Biochemist: Which surface of the target does the binder cover?

Structural biologist: The target is a CMP/dCMP-type deaminase domain-containing protein, and the small binder lies along its C-terminal strand and tail, reaching onto nearby helices. Every structure and outcome here is computed, and none is measured.

Biochemist: The target sequence is: MSERPNWDEYFLGIATAVARRSDCERSQVGAVVVRNRRVRGTGYNGSPVGRPGCATCPRRTSNCEPLSSYDTGPTRCVAVHAEANALLYSDRGDLPGATLYITRAPCDGCLKLIQAAQIERVVWPEGEMNP

The starting binder is: DRRRTKEELRSISKYFKKKGLMIVFPFDKNDNIHIEVKGGVSDKLPAVEEFKRTILEKFGDKLKTFVVN

Here is the predicted structure of the unmutated complex.
């Protein structure tokens, strides 16, 4: 009909599908690395390989306080962020100049990694940046 | 044209990225321009001022917010 997505809408739709693989009960995030209009890698937030899934994570089993830190302390989330996983599982030669699509704004902790990967654009539903 | 405006913003953003700025463009349904400059920008204040002047010159009536974090 009249709903053919532009390229950014298309790849954000793919990132949304990737997010559905996340087993995190609090936040489902998906990310996609794109170069030359082709998907080069994907990632969702999840526990590191070889570790228990989200159902046994410290935040869930500790009944942590709402709004407590996700990245530090005894209630920290042990999951790897979607953007980090998307970069990790892409070929390194595909990263410079690529566009990274994420289902939410990139977290501050991942910004240096995104910059080090030489990503040209980061796009999420509410905005974009040149990292 | 919305596409042309976004393309110009991206081009300007790439130029100022080479000067060390990290620029975020929050989206707006009304074609208003919103800009956030991120990171420790104290040693890059001349570049921030040049960027703001460039945006105001090209898009002044559409620029609704300019934030430095």
């Amino acid at each position: 009909m009249s709903e053919r997505p532009n390229w950014d809408e298309y790849f954000l739709g793919i990132a949304t599908a990737v997010a559905r693989r996340s087993d995190c009960e609090r936040s489902q995030v998906g990310a996609v690395v794109v170069r030359n209009r082709r998907v080069r890698g994907t990632g969702y937030n999840g526990s590191p390989v070889g570790r228990p899934g989200c159902a046994t994570c410290p935040r869930r089993t500790s009944n942590c306080e709402p709004l407590s830190s996700y990245d530090t302390g005894p209630t920290r989330c042990v999951a790897v962020h979607a953007e980090a996983n998307a970069l990790l599982y892409s070929d390194r030669g595909d990263l410079p100049g690529a566009t990274l699509y994420i289902t939410r704004a990139p977290c501050d902790g991942c910004l240096k990694l995104i910059q080090a990967a030489q990503i040209e654009r980061v796009v999420w539903p509410e905005g974009e940046m040149n990292p | 044209d919305r596409r042309r405006t976004k393309e110009e913003l991206r081009s300007i953003s790439k130029y100022f990225k080479k000067k060390g700025l990290m620029i975020v463009f929050p989206f707006d349904k009304n074609d208003n321009i919103h800009i956030e400059v991120k990171g420790g920008v104290s040693d890059k204040l001349p570049a921030v001022e040049e960027f703001k002047r460039t945006i105001l010159e090209k898009f002044g009536d559409k620029l609704k917010t300019f934030v430095v974090n």

Each round edits the working design, the best so far. First is I23K, where Ile23 in the binder's first strand grazes target Glu128, Met129 and Asn130. Which way would predicted binding move?

Structural biologist: Downward, and the model cannot place the variant reliably. Lysine may suit this strand less well than a branched hydrophobic residue.

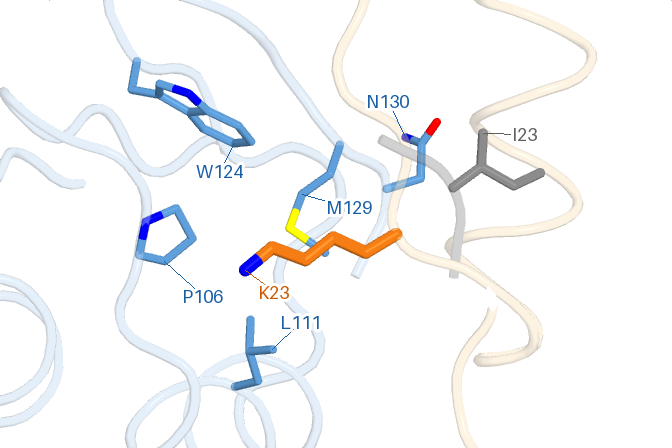
I23K laid onto the earlier pose near target Trp124, Met129 and Asn130, with the old side chain gray, the new one orange and target residues blue. These views use one predicted model apiece and draw its polar contacts as dashes; some don't hold up in repeat predictions, and the text doesn't count them.

Biochemist: In the binder's first helix, Lys17 rests against target Asn130 and Pro131 and hydrogen-bonds to the Pro131 backbone. Is K17E predicted to bind more strongly?

Structural biologist: No, more weakly, with no dependable pose. Pro131 ends the target chain shown, so its carboxylate may repel glutamate.

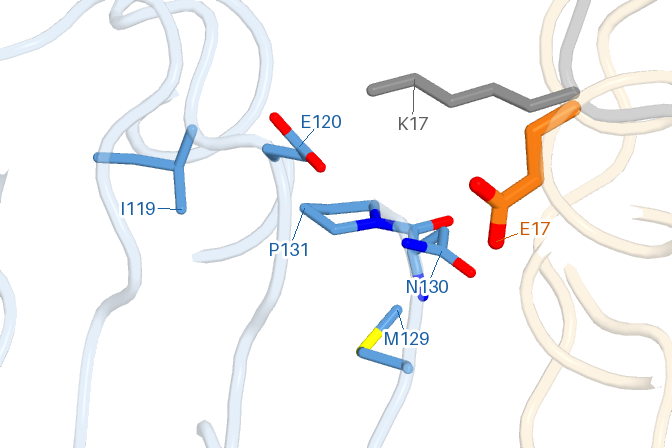
K17E laid onto the earlier pose near target Glu120, Asn130 and Pro131.

Biochemist: Back to binder Ile23 and its light touch on that strand. Should I23Y be considered a downgrade?

Structural biologist: Yes, a predicted downgrade, again with uncertain placement. Since both a charge and a ring fare worse, isoleucine's shape may support the binder's strand.

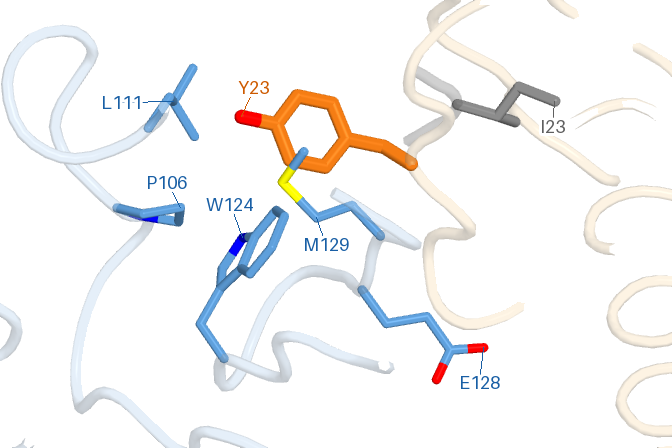
I23Y laid onto the earlier pose near target Trp124, Glu128 and Met129.

Biochemist: Binder Phe25, on the same strand, leans on target Glu128 and pairs with its backbone. What happens with F25Y?

Structural biologist: Predicted binding deteriorates, and no trustworthy pose emerges. The added hydroxyl may be hard to accommodate, though no contacts show why.

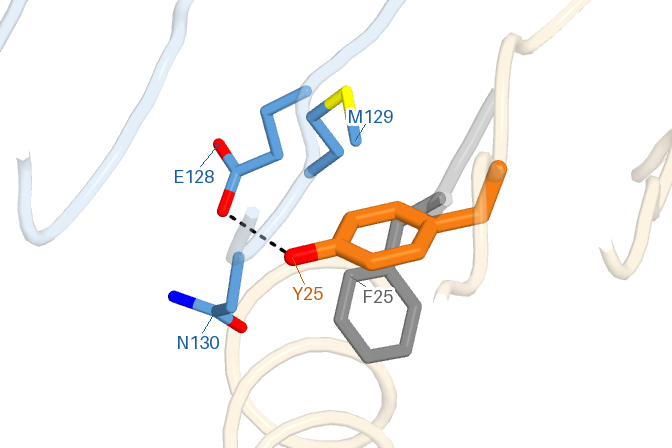
F25Y beside target Glu128, Met129 and Asn130.

Biochemist: Further along, binder Phe27 covers target Pro125 through Glu128 and pairs with the Glu126 backbone. In what direction, if any, would F27I move binding?

Structural biologist: In the prediction it stays about put. Isoleucine only brushes Glu126, so the ring's broad contact seems dispensable.

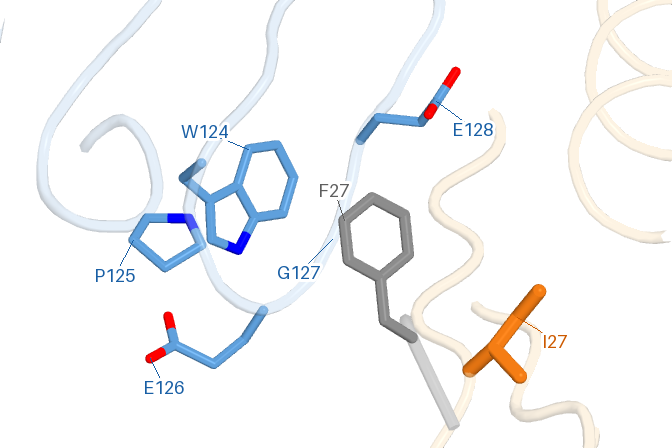
F27I beside target Pro125, Glu126, Gly127 and Glu128.

Biochemist: Thr65, in the binder's third strand, has no consistent target contact. Is T65S predicted to bind more strongly?

Structural biologist: No, it appears comparable. Serine also stays clear of the target, so the missing methyl probably matters little. The starting binder remains the working design.

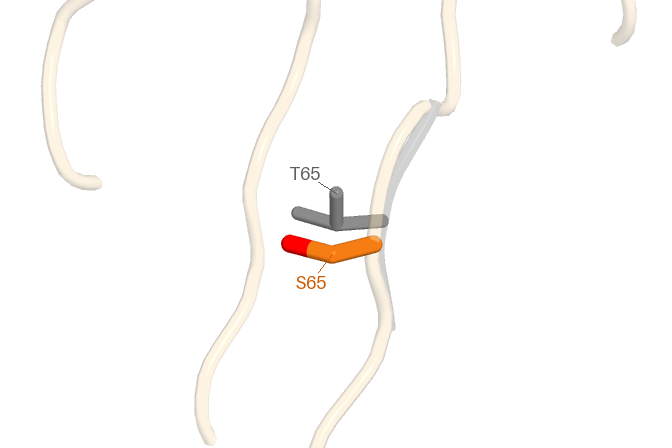
T65S, with no target residue close enough to draw.

Biochemist: Pro26, in the binder's first strand, just reaches target Glu126 and Gly127. Would P26S count as a downgrade?

Structural biologist: No, a large predicted upgrade, and it joins the working design. Ser26 settles against Glu126, although binder Phe27 loses its packing with Pro125 and Glu126, and binder Lys17 with Asn130. Proline lacks a backbone NH and restricts the chain, so removing it plausibly lets the strand pair more comfortably.

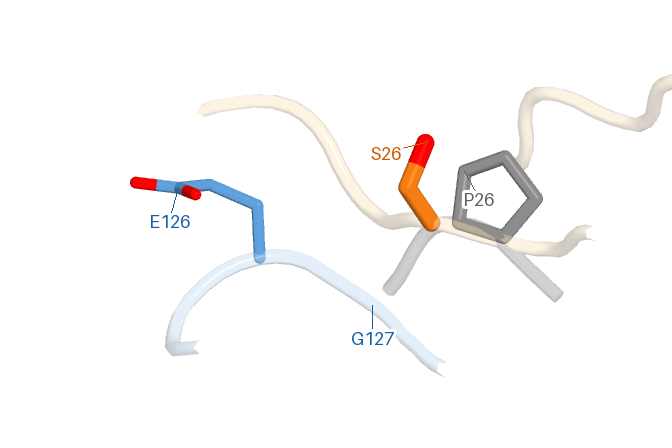
P26S beside target Glu126 and Gly127.

Biochemist: Next, binder Val24 in that strand sits against target Trp124 and Met129. What does V24I do to binding?

Structural biologist: It is expected to deteriorate. Isoleucine keeps both partners, while binder Lys17 gains contact with target Asn130 and binder Met22 with target Gln115. Those contacts don't explain the decline; perhaps the extra carbon crowds a snug site.

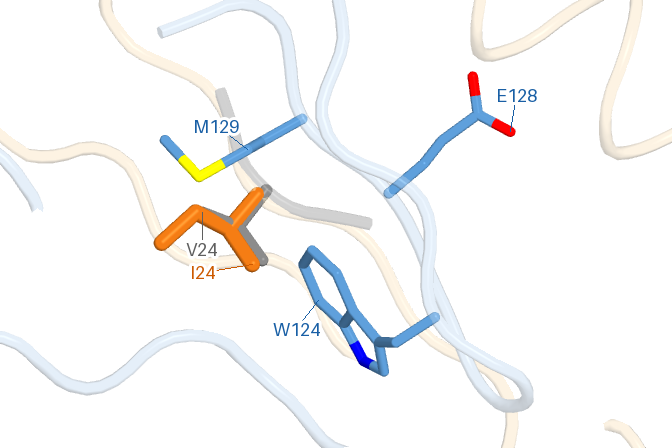
V24I beside target Trp124, Glu128 and Met129.

Biochemist: Ser13, in the binder's first helix, hydrogen-bonds to target Asn130. Which way would S13L move things?

Structural biologist: Predicted binding goes upward, so the edit is kept. Leucine lies against Asn130, while binder Ser26 loses its packing with target Glu126. Covering more of the target's strand may be worth more than a small, exposed hydrogen bond, and leucine also suits a helix.

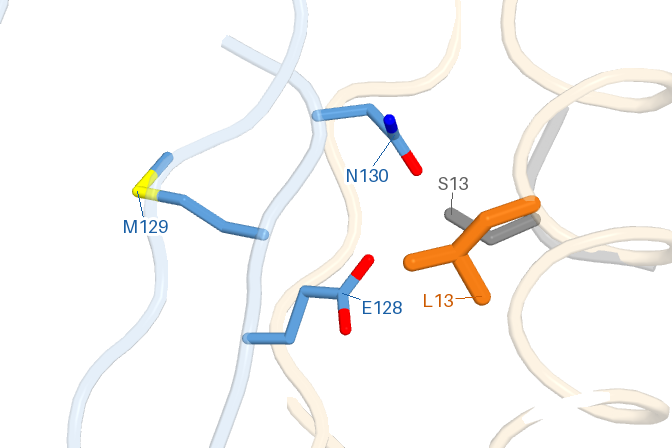
S13L beside target Glu128, Met129 and Asn130.

Biochemist: Binder Phe27 now holds just its backbone pairing with target Glu126. Is F27N predicted to bind more strongly?

Structural biologist: No, far more weakly. The pairing survives, but binder Leu13 and Phe25 lose their packing with target Asn130 and Glu128, and binder Arg3 loses a salt bridge to target Glu9. Since isoleucine was tolerated earlier, a hydrophobic strand former here may keep the wider interface aligned.

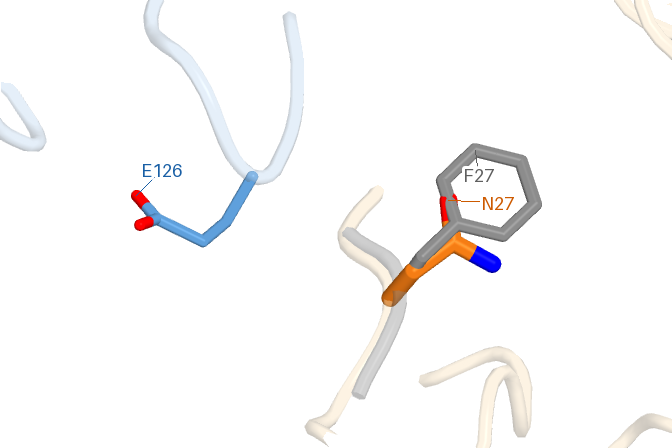
F27N beside target Glu126.

Biochemist: That Arg3 sits early in the binder's first helix, bridging to target Glu9. Should we consider R3Y a downgrade?

Structural biologist: Yes, a predicted downgrade. Tyrosine only skims target Asn6, and a neutral ring presumably cannot replace the attraction to an acidic side chain.

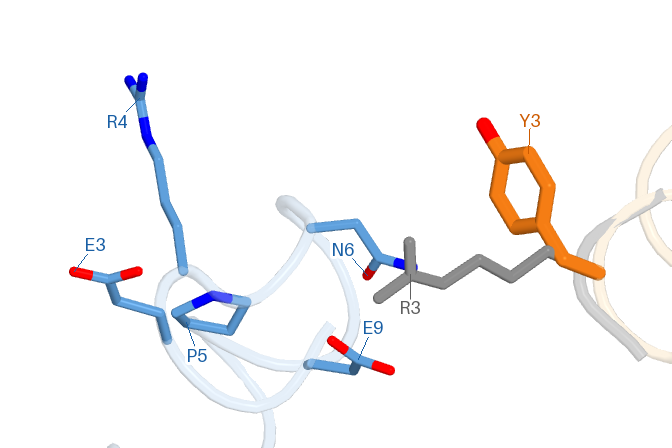
R3Y near target Arg4, Asn6 and Glu9.

Biochemist: In the working design, binder Lys17 touches target Asn130 and still hydrogen-bonds to the Pro131 backbone. What happens with K17E in this background?

Structural biologist: Predicted binding deteriorates sharply. Glutamate still touches Asn130, but the bond to Pro131 goes, as does binder Leu13's packing with Asn130. Both K17E results suggest that the target's chain end wants a positive hydrogen-bond donor.

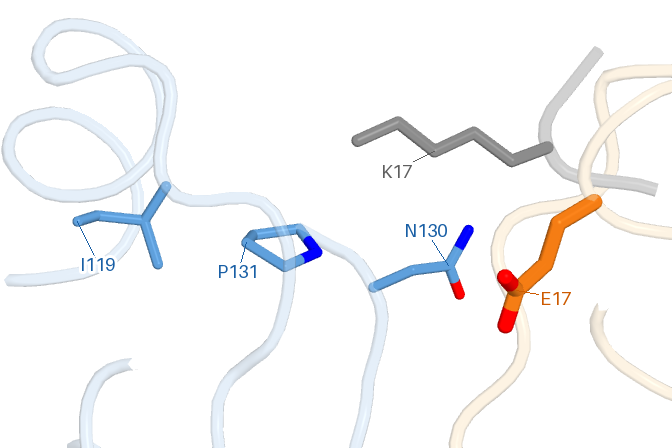
K17E near target Ile119, Asn130 and Pro131.

Biochemist: Gly40, in a binder loop, makes no lasting target contact. Would G40D move binding in either direction?

Structural biologist: It is computed to stay about where it is. Aspartate finds no partner either, so its charge is probably too remote to matter.

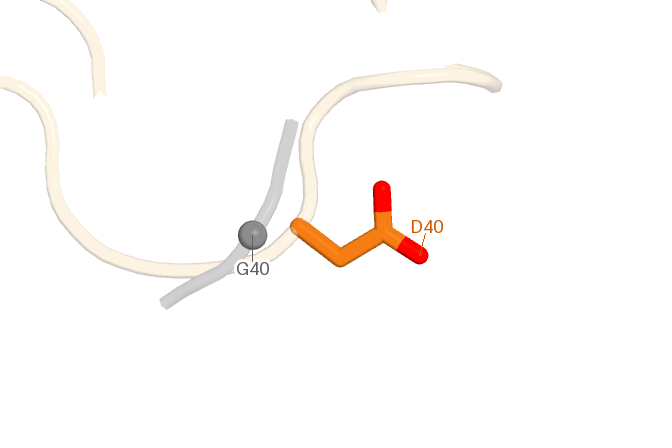
G40D, with no target residue near enough to show.

Biochemist: Lys6, in the binder's first helix, glances off target Pro125. Is K6R predicted to bind more strongly?

Structural biologist: Yes, and it is carried forward. Arginine hydrogen-bonds to the backbone of target Trp124, Pro125 and Gly127 and rests on Gly127, which binder Phe25 now contacts too. The charge is unchanged, so the likely advantage is the broad guanidinium group, which can donate to several carbonyls around this turn at once.

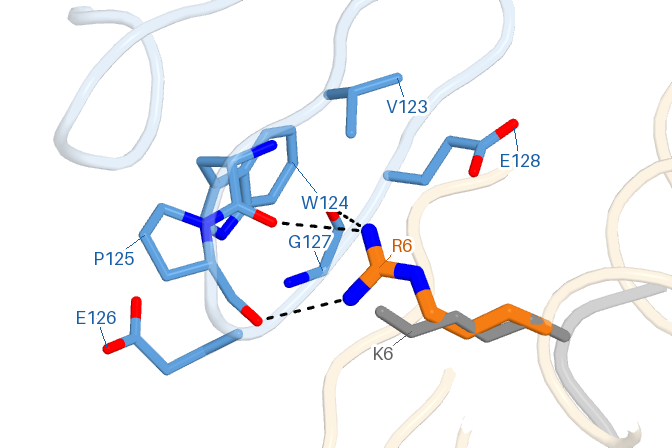
K6R beside target Trp124, Pro125 and Gly127.

Biochemist: Binder Ser42 is a loop residue without a regular target partner. Is S42K a downgrade?

Structural biologist: No, essentially a lateral move in the prediction, and it is not kept. Lysine makes no stable contact, so the charge seems to have nothing to act on.

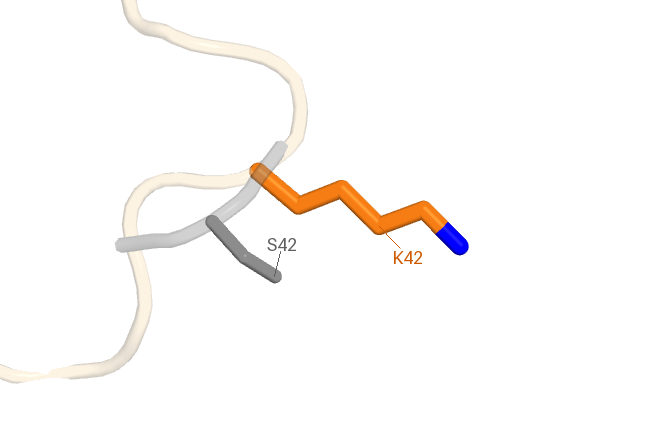
S42K, with no target residue within drawing range.

Biochemist: Binder Arg6 holds the backbone of that target turn, from Trp124 to Gly127. What becomes of binding with R6Y?

Structural biologist: It is predicted to deteriorate greatly. Tyrosine hydrogen-bonds to target Arg121 and Glu128 instead, and leans on Glu128. Binder Arg10 loses its packing with Arg121, and binder Leu13 with Met129 and Asn130. Abandoning the turn apparently unsettles the helix, and the new bonds do not compensate.

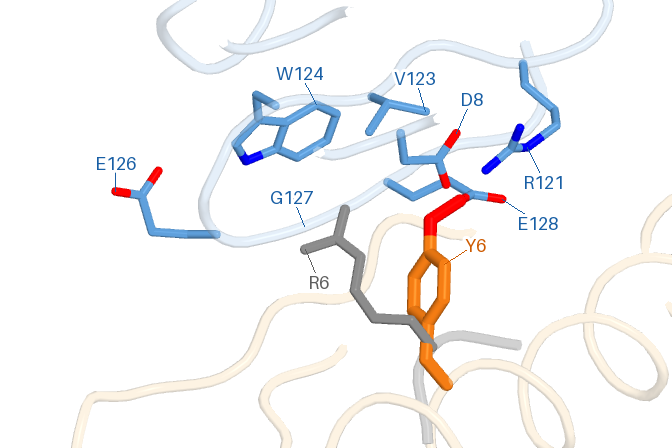
R6Y near target Arg121, Trp124, Gly127 and Glu128.

Biochemist: On the same helix, binder Arg10 forms a salt bridge with target Asp8 while lying against target Arg121, a like charge. Where would R10L move binding?

Structural biologist: Far downward, as modelled. Leucine contacts target Glu128, but the salt bridge disappears and binder Leu13 parts from target Met129. The attraction to Asp8 seems to outweigh any repulsion from Arg121.

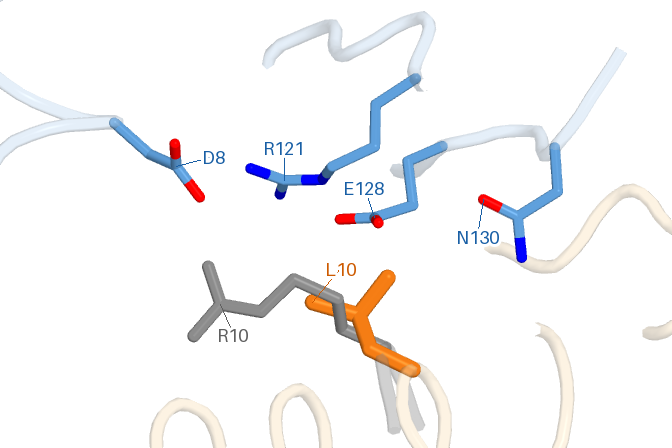
R10L near target Asp8, Arg121 and Glu128.

Biochemist: Binder Leu13 covers target Met129 and Asn130, and its backbone hydrogen-bonds to Asn130. Is L13V predicted to bind more strongly?

Structural biologist: No, more weakly. Valine only grazes Asn130. Binder Lys17 gains a bond to the target's Glu120 backbone, but binder Met22 and Phe25 lose their packing with Met129 and Gly127. Like serine, valine is probably too short, and it suits helices less well than leucine.

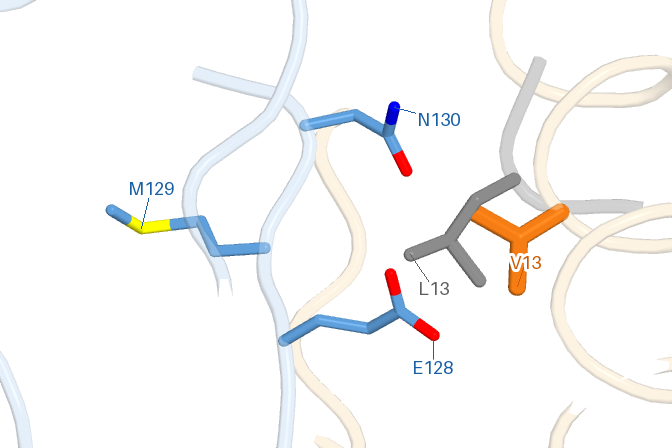
L13V beside target Glu128, Met129 and Asn130.

Biochemist: Which design is best overall?

Structural biologist: The one carrying P26S, S13L and K6R. It is predicted to bind far better than the start, with a confidently modelled interface. Its sequence is: DRRRTREELRSILKYFKKKGLMIVFSFDKNDNIHIEVKGGVSDKLPAVEEFKRTILEKFGDKLKTFVVN

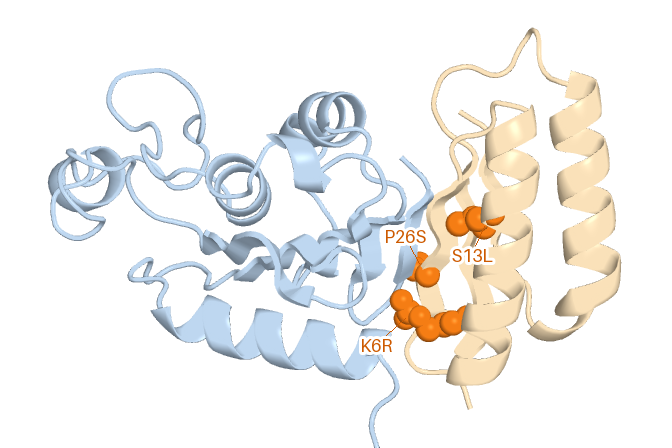
The final complex, with the target pale blue, the binder pale orange and side chains that differ from the start as orange spheres.

Biochemist: So what does this target want from a binder?

Structural biologist: The predictions favor a strand paired along the target's C-terminal stretch, with binder Ile23, Phe25 and Phe27 bonding backbone to backbone with target Asn130, Glu128 and Glu126. Beside them, binder Met22 and a compact Val24 cover target Met129, with Val24 also against Trp124. Position 26 does much better as serine than as proline, and position 27 appears to need a hydrophobic side chain.

On the binder's helix, they favor Arg3 and Arg10 for target Glu9 and Asp8, Arg6 for the backbone around Pro125, Leu13 over Met129 and Asn130, and Lys17 at Pro131. They argue against trading those arginines for hydrophobic or aromatic residues, putting an acid at 17 or shortening 13. In the strand, they disfavor lysine or tyrosine at 23, isoleucine at 24, tyrosine at 25 and asparagine at 27.